# A Minibinder for a Phage Head-Tail Connector Protein, Mutation by Mutation

The target is a phage gp6-like head-tail connector protein from Bacteria, possibly one domain of it. The chemical problem is a mixed surface: greasy side chains that want to be covered sit right beside charged ones that want a partner or water. A binder must satisfy both at once.

The target sequence is: MAAELLTLEQAKNYLRVSYDEDDEEISGLILTAKAYIDSCVGTRYKDKANYENDEEYEKGRRIAALLLKKIVSDMYEVRSTTVGSNTKTDNITKTILDKLANVGA

The binder is a 76-residue minibinder, and its starting sequence is: SSSFFSSFSPIVKLLIFAFLIYLLEYYIKNGDEEKKKEMIKKIKEIKSQVKYKEEMENIINKFKEKYGEEIVKLFN

Computed backbone of the complex, before any changes:
């Protein structure tokens, strides 16, 4: 099945939030971030038919999920005032760059 | 393949371009000049390969409104 790009549970794990009190807010941030991505790149990336094969579709989904995660994290950090997570950002950036470097292999 | 970005489908290239612009914004805000320069280099490399020109221009224009033309010139 085509899973969501980012579930509430996945977002909470990334944000290191172990409590439920912010669930509605985090869910709203996910929706807002999805809308932001769509406004930037259009909606073609969501349709499997726009890719050459399933492998490329899954790569597109992984990149979009990482972008969504990054945007949600930044918005949540602004709400929570000062906790920057440069280590998390560097790890996401490194993961994407590593995946991009391995495409030809 | 000889180029880092040449093996990606057109949709994936657009998503990578969008993500690189987002990361550039992040590093500008955080004052990380080394990562900023790295992102500009990668953006310049992929820009000519993005086939969805209208969508790419939309992304560039939104970025330009926030950060000005000087930075945009660096990856044209």
């Amino acid at each position: 099945m085509a899973a969501e790009l980012l579930t509430l549970e996945q977002a909470k794990n990334y944000l290191r939030v172990s409590y439920d009190e912010d669930d509605e807010e985090i869910s709203g941030l996910i929706l807002t971030a999805k809308a932001y991505i769509d406004s930037c790149v259009g909606t073609r990336y969501k349709d499997k038919a726009n890719y050459e094969n399933d492998e490329e579709y899954e790569k597109g989904r992984r990149i979009a999920a990482l972008l969504l995660k990054k945007i949600v994290s930044d918005m949540y950090e602004v709400r929570s005032t000062t906790v920057g997570s440069n280590t998390k950002t560097d790890n996401i950036t490194k993961t994407i760059l590593d995946k991009l470097a391995n495409v030809g292999a | 393949s000889s180029s880092f970005f040449s093996s990606f489908s057109p949709i994936v290239k657009l998503l990578i371009f969008a993500f690189l612009i987002y990361l550039l914004e992040y590093y500008i805000k955080n004052g990380d000049e080394e990562k900023k320069k790295e992102m500009i280099k990668k953006i310049k490399e992929i820009k000519s390969q993005v086939k969805y020109k209208e969508e790419m221009e939309n992304i560039i224009n939104k970025f330009k409104e926030k950060y000005g033309e000087e930075i945009v010139k660096l990856f044209n």

On the target, V41, I63, L66 and L67 offer greasy surface, while R44, K59 and K70 bring positive charge and E56 and D74 negative charge. The starting binder meets them mostly with helix 1. Its I11 lies against the target's R44, Y45, N50 and Y51, its F19 against L67 and I96, and its Y22 hydrogen-bonds to D74. From helix 3, the binder's E55 forms a salt bridge with the target's R44, and the side chain of N58 hydrogen-bonds to the backbone of S39.

Structures and outcomes alike are computed, not measured: each effect comes from comparing how a structure prediction model rates the interfaces. Each candidate is compared with the current lead, the best design so far, which at first is the starting design.

## 1. I16->L + K37->I

The candidate I16->L + K37->I ranks higher than the starting design and becomes the current lead. On helix 1, I16 touches the target's I63 and L100; L16 keeps I63 but loses L100. Position 37, on helix 2, has no steady target contact either way. Elsewhere, F19 gains the target's L66, while K62 loses its hydrogen bonds to S39. Leucine and isoleucine are equally greasy and similar in size, so the contacts do not clearly explain the gain.

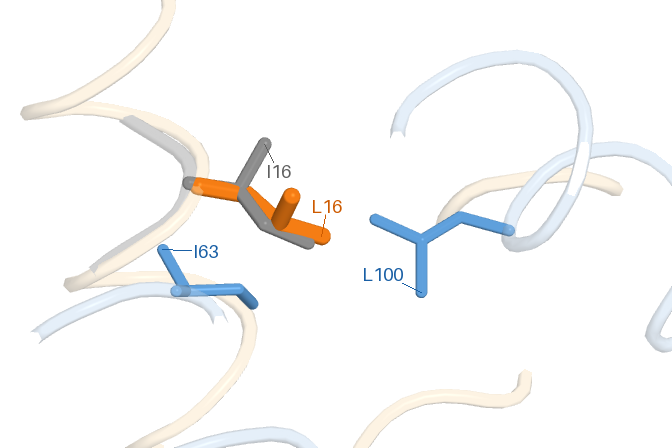
Close-up of I16->L, with the old side chain in gray, the new one in orange and the target's I63 and L100 in blue. The close-ups each come from a single predicted structure, whose polar contacts are dashed; the discussion ignores those that don't recur across predictions.

## 2. I11->F + V12->K + L15->F + E55->L

I11->F + V12->K + L15->F + E55->L is predicted to weaken binding greatly, so the lead stays. In the lead, three of these residues line helix 1: I11 against the target's R44, Y45, N50 and Y51, V12 against Y51, E56 and K59, and L15 against Y45, G60 and I63. On helix 3, E55 touches V41 and pairs with R44. The model finds no reliable placement for the variant, so its new contacts cannot be read. One likely factor is that leucine at 55 carries no charge to pair with R44.

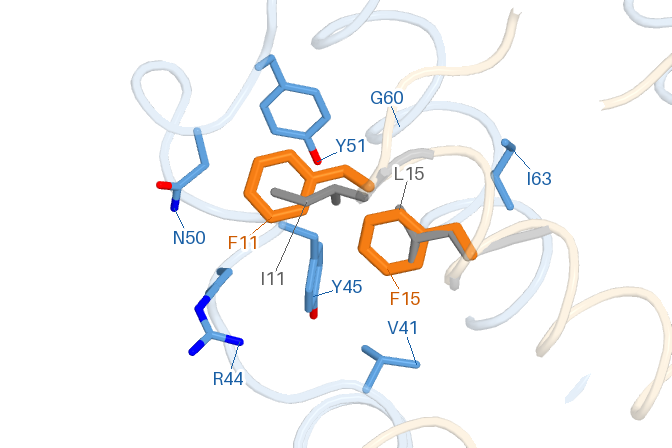
Close-up of I11->F and L15->F, the variant laid onto the earlier design's pose, with the target's V41, R44, Y45, N50, Y51, G60 and I63.

## 3. Y26->H + K62->M

Y26->H + K62->M comes out far behind in the prediction and is dropped. In the lead, Y26 on helix 1 rests against the target's N86 and its side chain hydrogen-bonds to that residue's backbone. K62, on helix 3, lies along Y36, S39 and C40. With both mutations the predicted docking becomes uncertain, and nothing here separates the effect of one from the other.

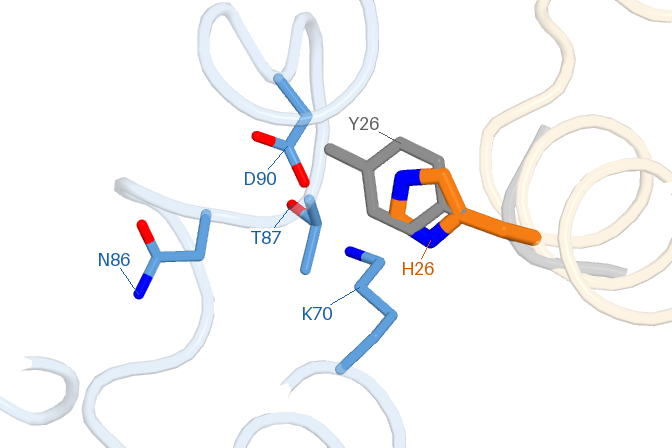
Close-up of Y26->H, with the target's K70, N86, T87 and D90.

## 4. F19->I + Y26->L

F19->I + Y26->L, both on helix 1, ranks far lower, and the lead is unchanged. F19 covers the target's L66 and L67; I19 gives up L66 but reaches I63 and I96. Y26 loses its hydrogen bond to the backbone of N86, and L26 touches T89 instead. Y22 also loses contact with D74. Leucine's side chain cannot hydrogen-bond, which may be part of the expected cost, though the pair cannot be untangled.

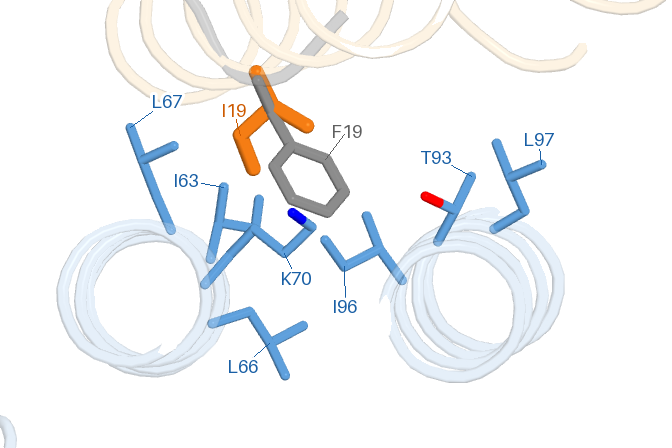
Close-up of F19->I, with the target's I63, L66, L67, K70, T93, I96 and L97.

## 5. I11->V + K62->M

I11->V + K62->M is expected to reduce affinity strongly, and the lead remains. I11 nestles among the target's R44, Y45, N50 and Y51, while K62 runs along Y36, S39 and C40. The variant has no dependable predicted pose. Valine is slightly smaller than isoleucine, so it may fill the space at 11 less well, but K62->M could be equally responsible.

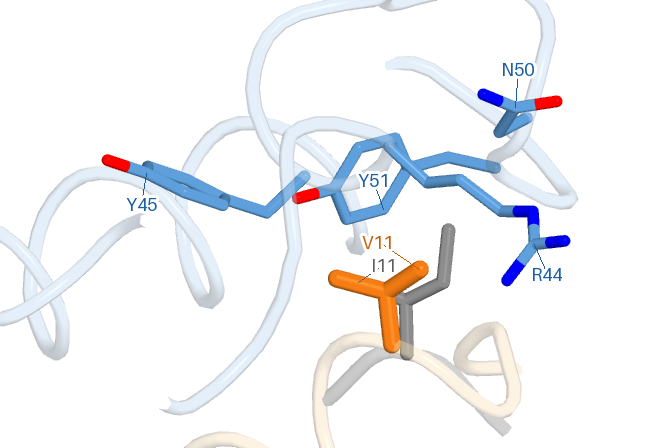
Close-up of I11->V, the variant laid onto the earlier design's pose, with the target's R44, Y45, N50 and Y51.

## 6. V12->I + F19->V + L23->R + E55->Q

V12->I + F19->V + L23->R + E55->Q falls far behind the lead, which is kept. On helix 1, I12 holds the target's E56 and K59 but loses Y51, V19 holds L67 but loses L66, and R23 loses L23's contact with T93. On helix 3, Q55 still touches V41 but no longer pairs with R44. The whole pose shifts, and S9 loses its hydrogen bonds to E56. Glutamine is neutral, so the missing charge at 55 probably contributes to the predicted loss.

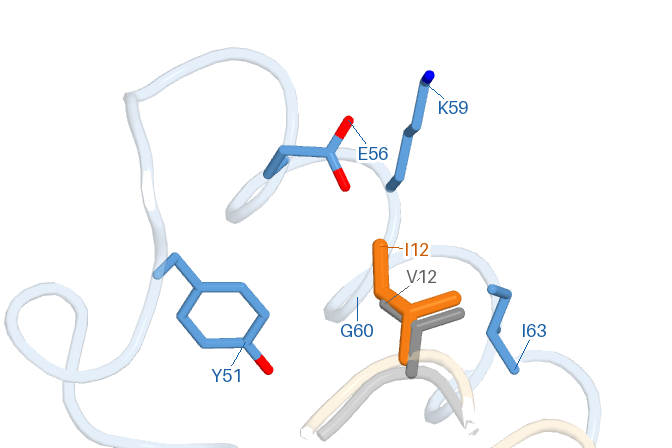
Close-up of V12->I, with the target's Y51, E56, K59, G60 and I63.

## 7. A18->L + F19->L + I71->F + L74->Q

A18->L + F19->L + I71->F + L74->Q is predicted to strengthen binding and becomes the current lead. On helix 1, A18 only grazes the target's V41 and L67, whereas L18 covers I37, C40, V41 and L67. L19 keeps L66 and L67 and adds I63. Positions 71 and 74, on helix 4, have no steady target contact before or after. Y22 loses L67. The larger greasy side chain at 18 plausibly helps, though the other mutations arrive with it.

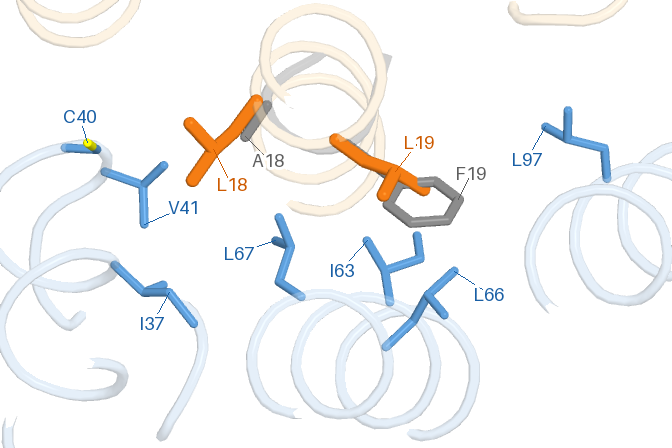
Close-up of A18->L and F19->L, with the target's I37, C40, V41, I63, L66, L67 and L97.

## 8. I11->A + L23->F

I11->A + L23->F, both on helix 1, ranks far lower, so the lead holds. I11 contacts the target's R44, Y45, N50 and Y51, while L23 makes only slight contact with T93. The model cannot place the variant with any assurance. Alanine is much smaller than isoleucine and probably leaves part of that surface uncovered, but the change at 23 is not excluded as a cause.

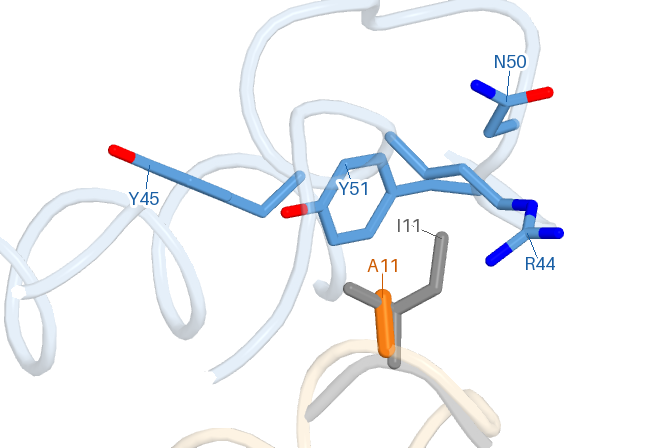
Close-up of I11->A, the variant laid onto the earlier design's pose, with the target's R44, Y45, N50 and Y51.

## 9. E25->H + V50->I

E25->H + V50->I comes out ahead in the prediction and is carried forward as the current lead. Position 25 is on helix 1 and position 50 in a loop, and neither has a steady target contact before or after. The one recorded change at the interface is that K62 now touches the target's S39. That is too little to explain the gain.

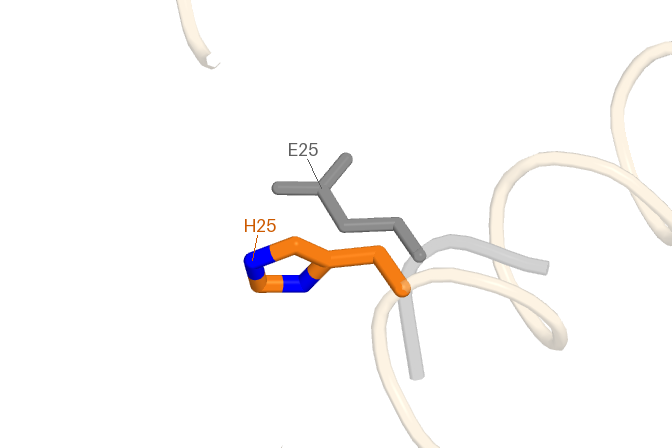
Close-up of E25->H, with no target residue close enough to be drawn.

## 10. Y52->L + Q74->A

Y52->L + Q74->A is predicted to weaken binding, and the lead is retained. Y52, in a loop, lies against the target's R44; L52 has no steady target contact. Nearby, E55 loses its contact with V41. Position 74, on helix 4, touches nothing on the target in either form. A likely reason is that leucine lacks the aromatic ring that tyrosine offers to a positively charged arginine.

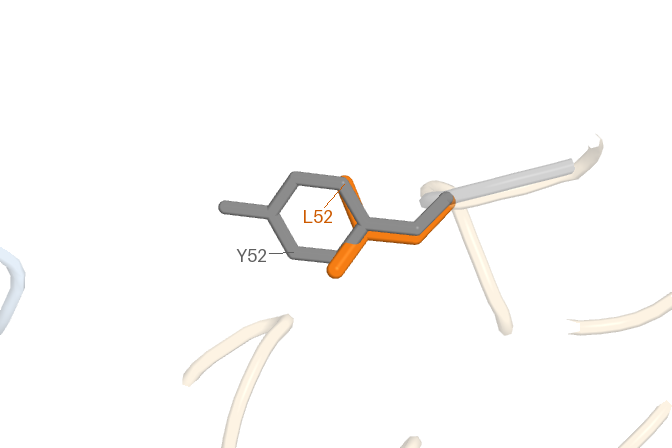
Close-up of Y52->L, the old binder laid onto the new pose, with no target residue close enough to be drawn.

## 11. Y22->H + F63->I

Y22->H + F63->I trails the lead by a wide margin in the prediction and is set aside. Y22, on helix 1, contacts the target's K70, I71 and D74 and hydrogen-bonds to D74. F63, on helix 3, merely brushes Y36. The variant's pose is too uncertain to show what replaces these contacts, so the cause stays open.

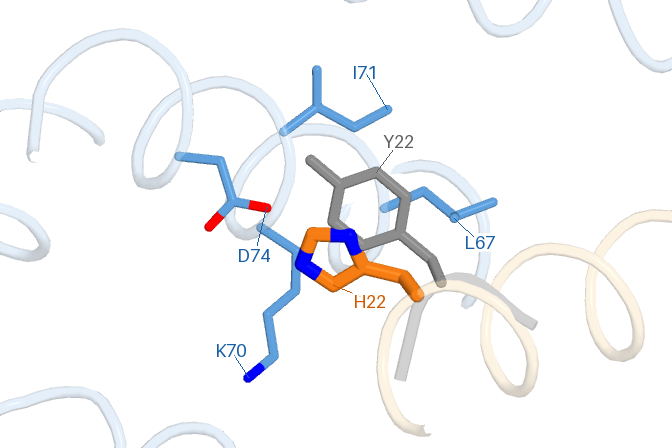
Close-up of Y22->H, the variant laid onto the earlier design's pose, with the target's L67, K70, I71 and D74.

## 12. F4->L + L18->A + Y52->D + E70->D

F4->L + L18->A + Y52->D + E70->D is expected to reduce affinity greatly, leaving the lead in place. In the first loop, L4 keeps F4's contact with the target's A101. On helix 1, L18 covers C40, V41 and L67, but A18 only skims V41. D52 exchanges tyrosine's contact with R44 for a salt bridge, and position 70, on helix 4, stays clear of the target. I11 also loses R44, and L14 loses V41. Alanine is probably too small to cover the greasy patch at 18, and the new salt bridge does not rescue the combination.

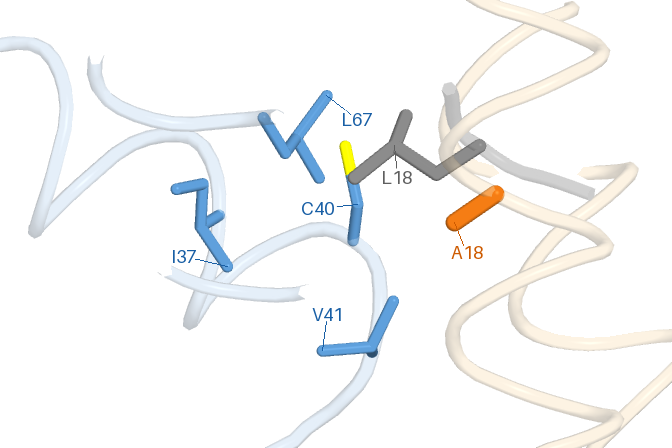
Close-up of L18->A, with the target's I37, C40, V41 and L67.

## 13. L16->I + L19->Y

L16->I + L19->Y, both on helix 1, ranks lower than the lead, which stays. I16 keeps the target's I63 and L100, so little changes there. Y19 keeps L66 and L67 but loses I63. On helix 3, N58 loses its hydrogen bond to the backbone of C40, while K62 gains Y36. Tyrosine brings a polar hydroxyl to a greasy patch, which may account for some of the predicted loss.

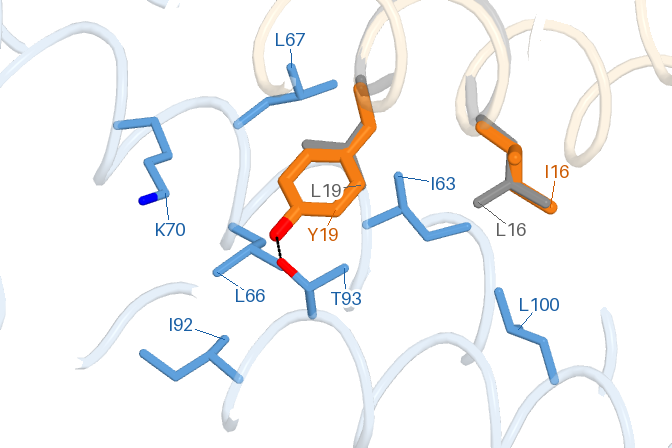
Close-up of L16->I and L19->Y, with the target's I63, L66, L67, K70, I92, T93 and L100.

## 14. L18->G + Y22->F

L18->G + Y22->F, again on helix 1, is predicted to weaken binding severely and is not kept. L18 covers the target's C40, V41 and L67; G18 barely meets L67. F22 keeps K70 but loses I71 and D74, including the hydrogen bond to D74. Small gains by N58 and I59 on helix 3 do not compensate. Glycine has no side chain to cover greasy surface, a probable contributor alongside the change at 22.

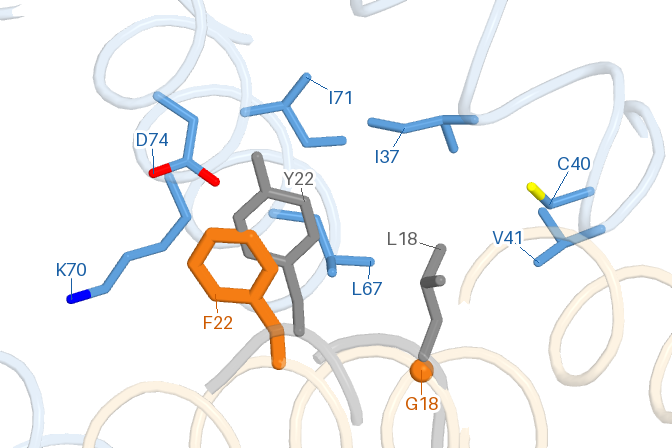
Close-up of L18->G and Y22->F, with the target's I37, C40, V41, L67, K70, I71 and D74.

## 15. F8->W + V12->M + Y26->N + Y52->Q

F8->W + V12->M + Y26->N + Y52->Q ranks far below the lead, which remains. In the first loop, W8 trades the target's L100 for I63. On helix 1, M12 trades Y51 for E56 while keeping K59, and N26 gains K70 and a hydrogen bond to D74. Q52 loses tyrosine's contact with R44. S9 also loses its contacts with E56, and L16 loses I63. Glutamine has no aromatic ring to set against R44, one possible reason among several.

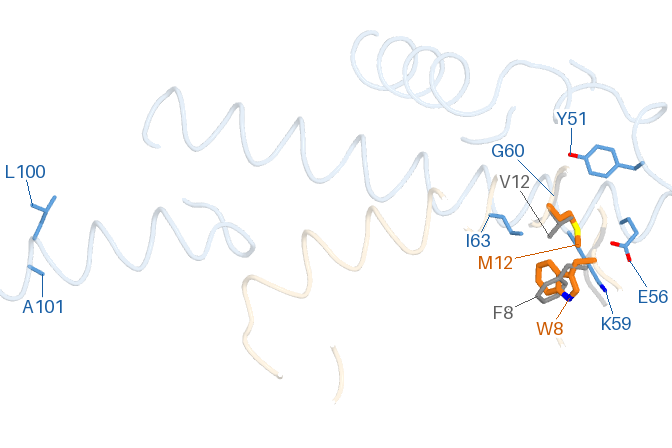
Close-up of F8->W and V12->M, with the target's Y51, E56, K59, G60, I63, L100 and A101.

## 16. F8->K + L20->R + Y22->E + Y26->E

F8->K + L20->R + Y22->E + Y26->E is expected to enhance affinity and becomes the current lead. K8, in the first loop, gives up the target's L100 and scarcely reaches E56. The rest lie on helix 1: R20 loses a slight contact with L97, while E22 and E26 both form salt bridges with K70. The pose shifts, L15 gains V41, and the backbone of S9 loses its hydrogen bond to E56. Attraction between the glutamates and K70 is a reasonable explanation, though both also sit near the like-charged D74, a probable cost.

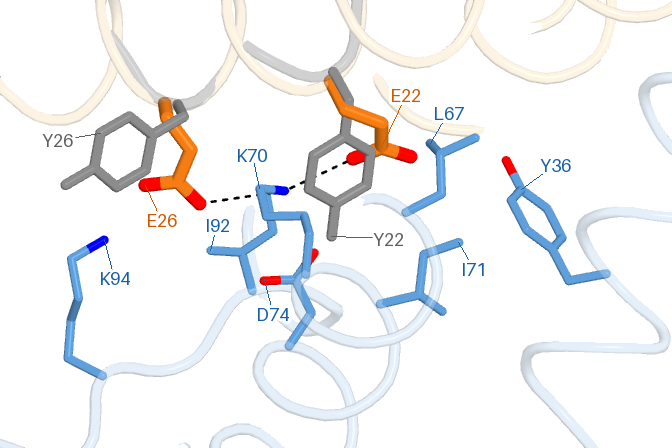
Close-up of Y22->E and Y26->E, the old binder laid onto the new pose, with the target's Y36, L67, K70, I71, D74, I92 and K94.

## 17. I59->A + K62->M

I59->A + K62->M, both on helix 3, comes out behind in the prediction, and the lead is kept. I59 sits against the target's C40, which A59 hardly reaches. M62 holds S39 and C40 and adds Y36 and K99. The pose shifts, Y67 gains a hydrogen bond to K70, and L15 loses V41. Alanine's smaller greasy surface may explain part of the drop, since M62 itself loses no contacts.

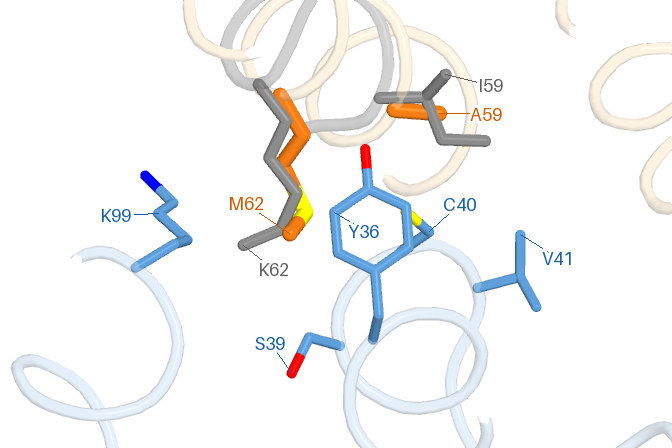
Close-up of I59->A and K62->M, with the target's Y36, S39, C40, V41 and K99.

## 18. N58->W + Y67->T

N58->W + Y67->T, also on helix 3, ranks far lower and is discarded. The side chain of N58 hydrogen-bonds to the backbone of the target's S39 and C40, while Y67 has no steady target contact. No trustworthy pose emerges for the variant. Tryptophan is far bulkier than asparagine and may not fit in its place.

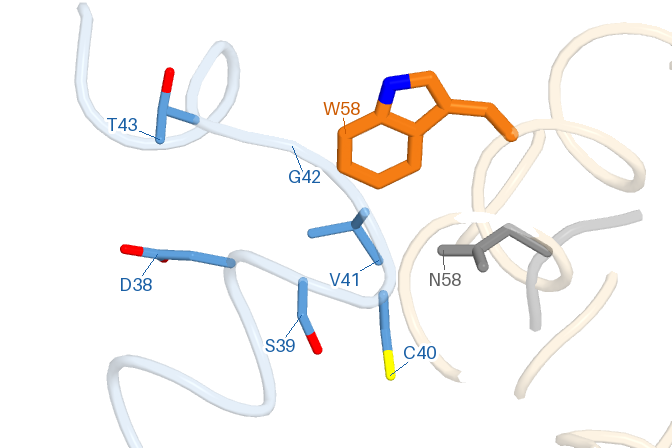
Close-up of N58->W, the variant laid onto the earlier design's pose, with the target's D38, S39, C40, V41, G42 and T43.

## 19. K29->Q + Y52->L + E55->Y + K66->Q

K29->Q + Y52->L + E55->Y + K66->Q is predicted to weaken binding by a large margin, and the lead stands. Y52 lies against the target's R44, and E55 pairs with R44 while touching V41. K29, on helix 1, has no steady target contact, and K66, on helix 3, just grazes Y36. The variant's pose is unresolved. Tyrosine at 55 cannot supply glutamate's negative charge, a likely factor though not an isolated one.

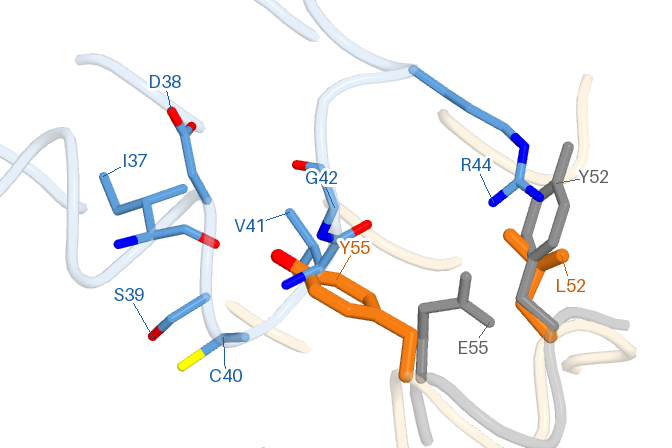
Close-up of Y52->L and E55->Y, the variant laid onto the earlier design's pose, with the target's I37, D38, S39, C40, V41, G42 and R44.

## The final design

The best design overall is candidate 16, which ranks far higher than the starting design in the prediction. Its sequence is: SSSFFSSKSPIVKLLLFLLRIELLHEYIKNGDEEKKIEMIKKIKEIKSQIKYKEEMENIINKFKEKYGEEFVKQFN

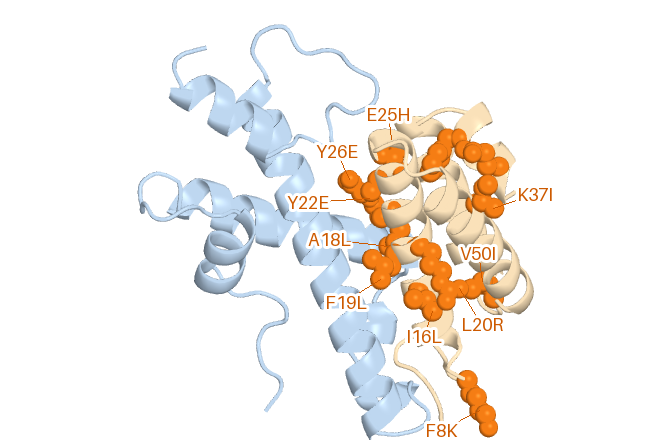
The whole final complex, with the target in pale blue, the binder in pale orange and the side chains that differ from the start as orange spheres.

## What this target wants from a binder

The predictions favor a greasy stripe on helix 1. Isoleucine at 11 faces the target's R44, Y45, N50 and Y51, and every candidate replacing it with phenylalanine, valine or alanine falls far behind, always with other mutations present. Leucine at 18 covers C40, V41 and L67; alanine or glycine there appears only in candidates that rank far lower. Leucine also suits 19, against I63, L66 and L67, while isoleucine, valine and tyrosine come with losses. Position 16 accepts leucine or isoleucine with similar contacts.

Charge belongs where it finds a partner. Glutamate at 55 pairs with the target's R44, and leucine, glutamine and tyrosine all accompany large predicted losses. Glutamates at 22 and 26 pair with K70 in the final design, although their closeness to D74 leaves room for doubt. Tyrosine at 52 is the best choice seen beside R44: even aspartate, which forms a salt bridge there, belongs to a losing combination.

On helix 3, the predictions favor asparagine at 58, whose side chain hydrogen-bonds to the backbone of S39 and C40, and isoleucine at 59 against C40. Lysine at 62 is also worth keeping, since methionine appears only in losing candidates, though never alone.

What to avoid, then, is shrinking the greasy contacts at 11 and 18, removing the charge at 55, or placing bulk at 58. Because every candidate combines mutations, these are preferences to test one at a time, and whether any of these designs really binds is unknown.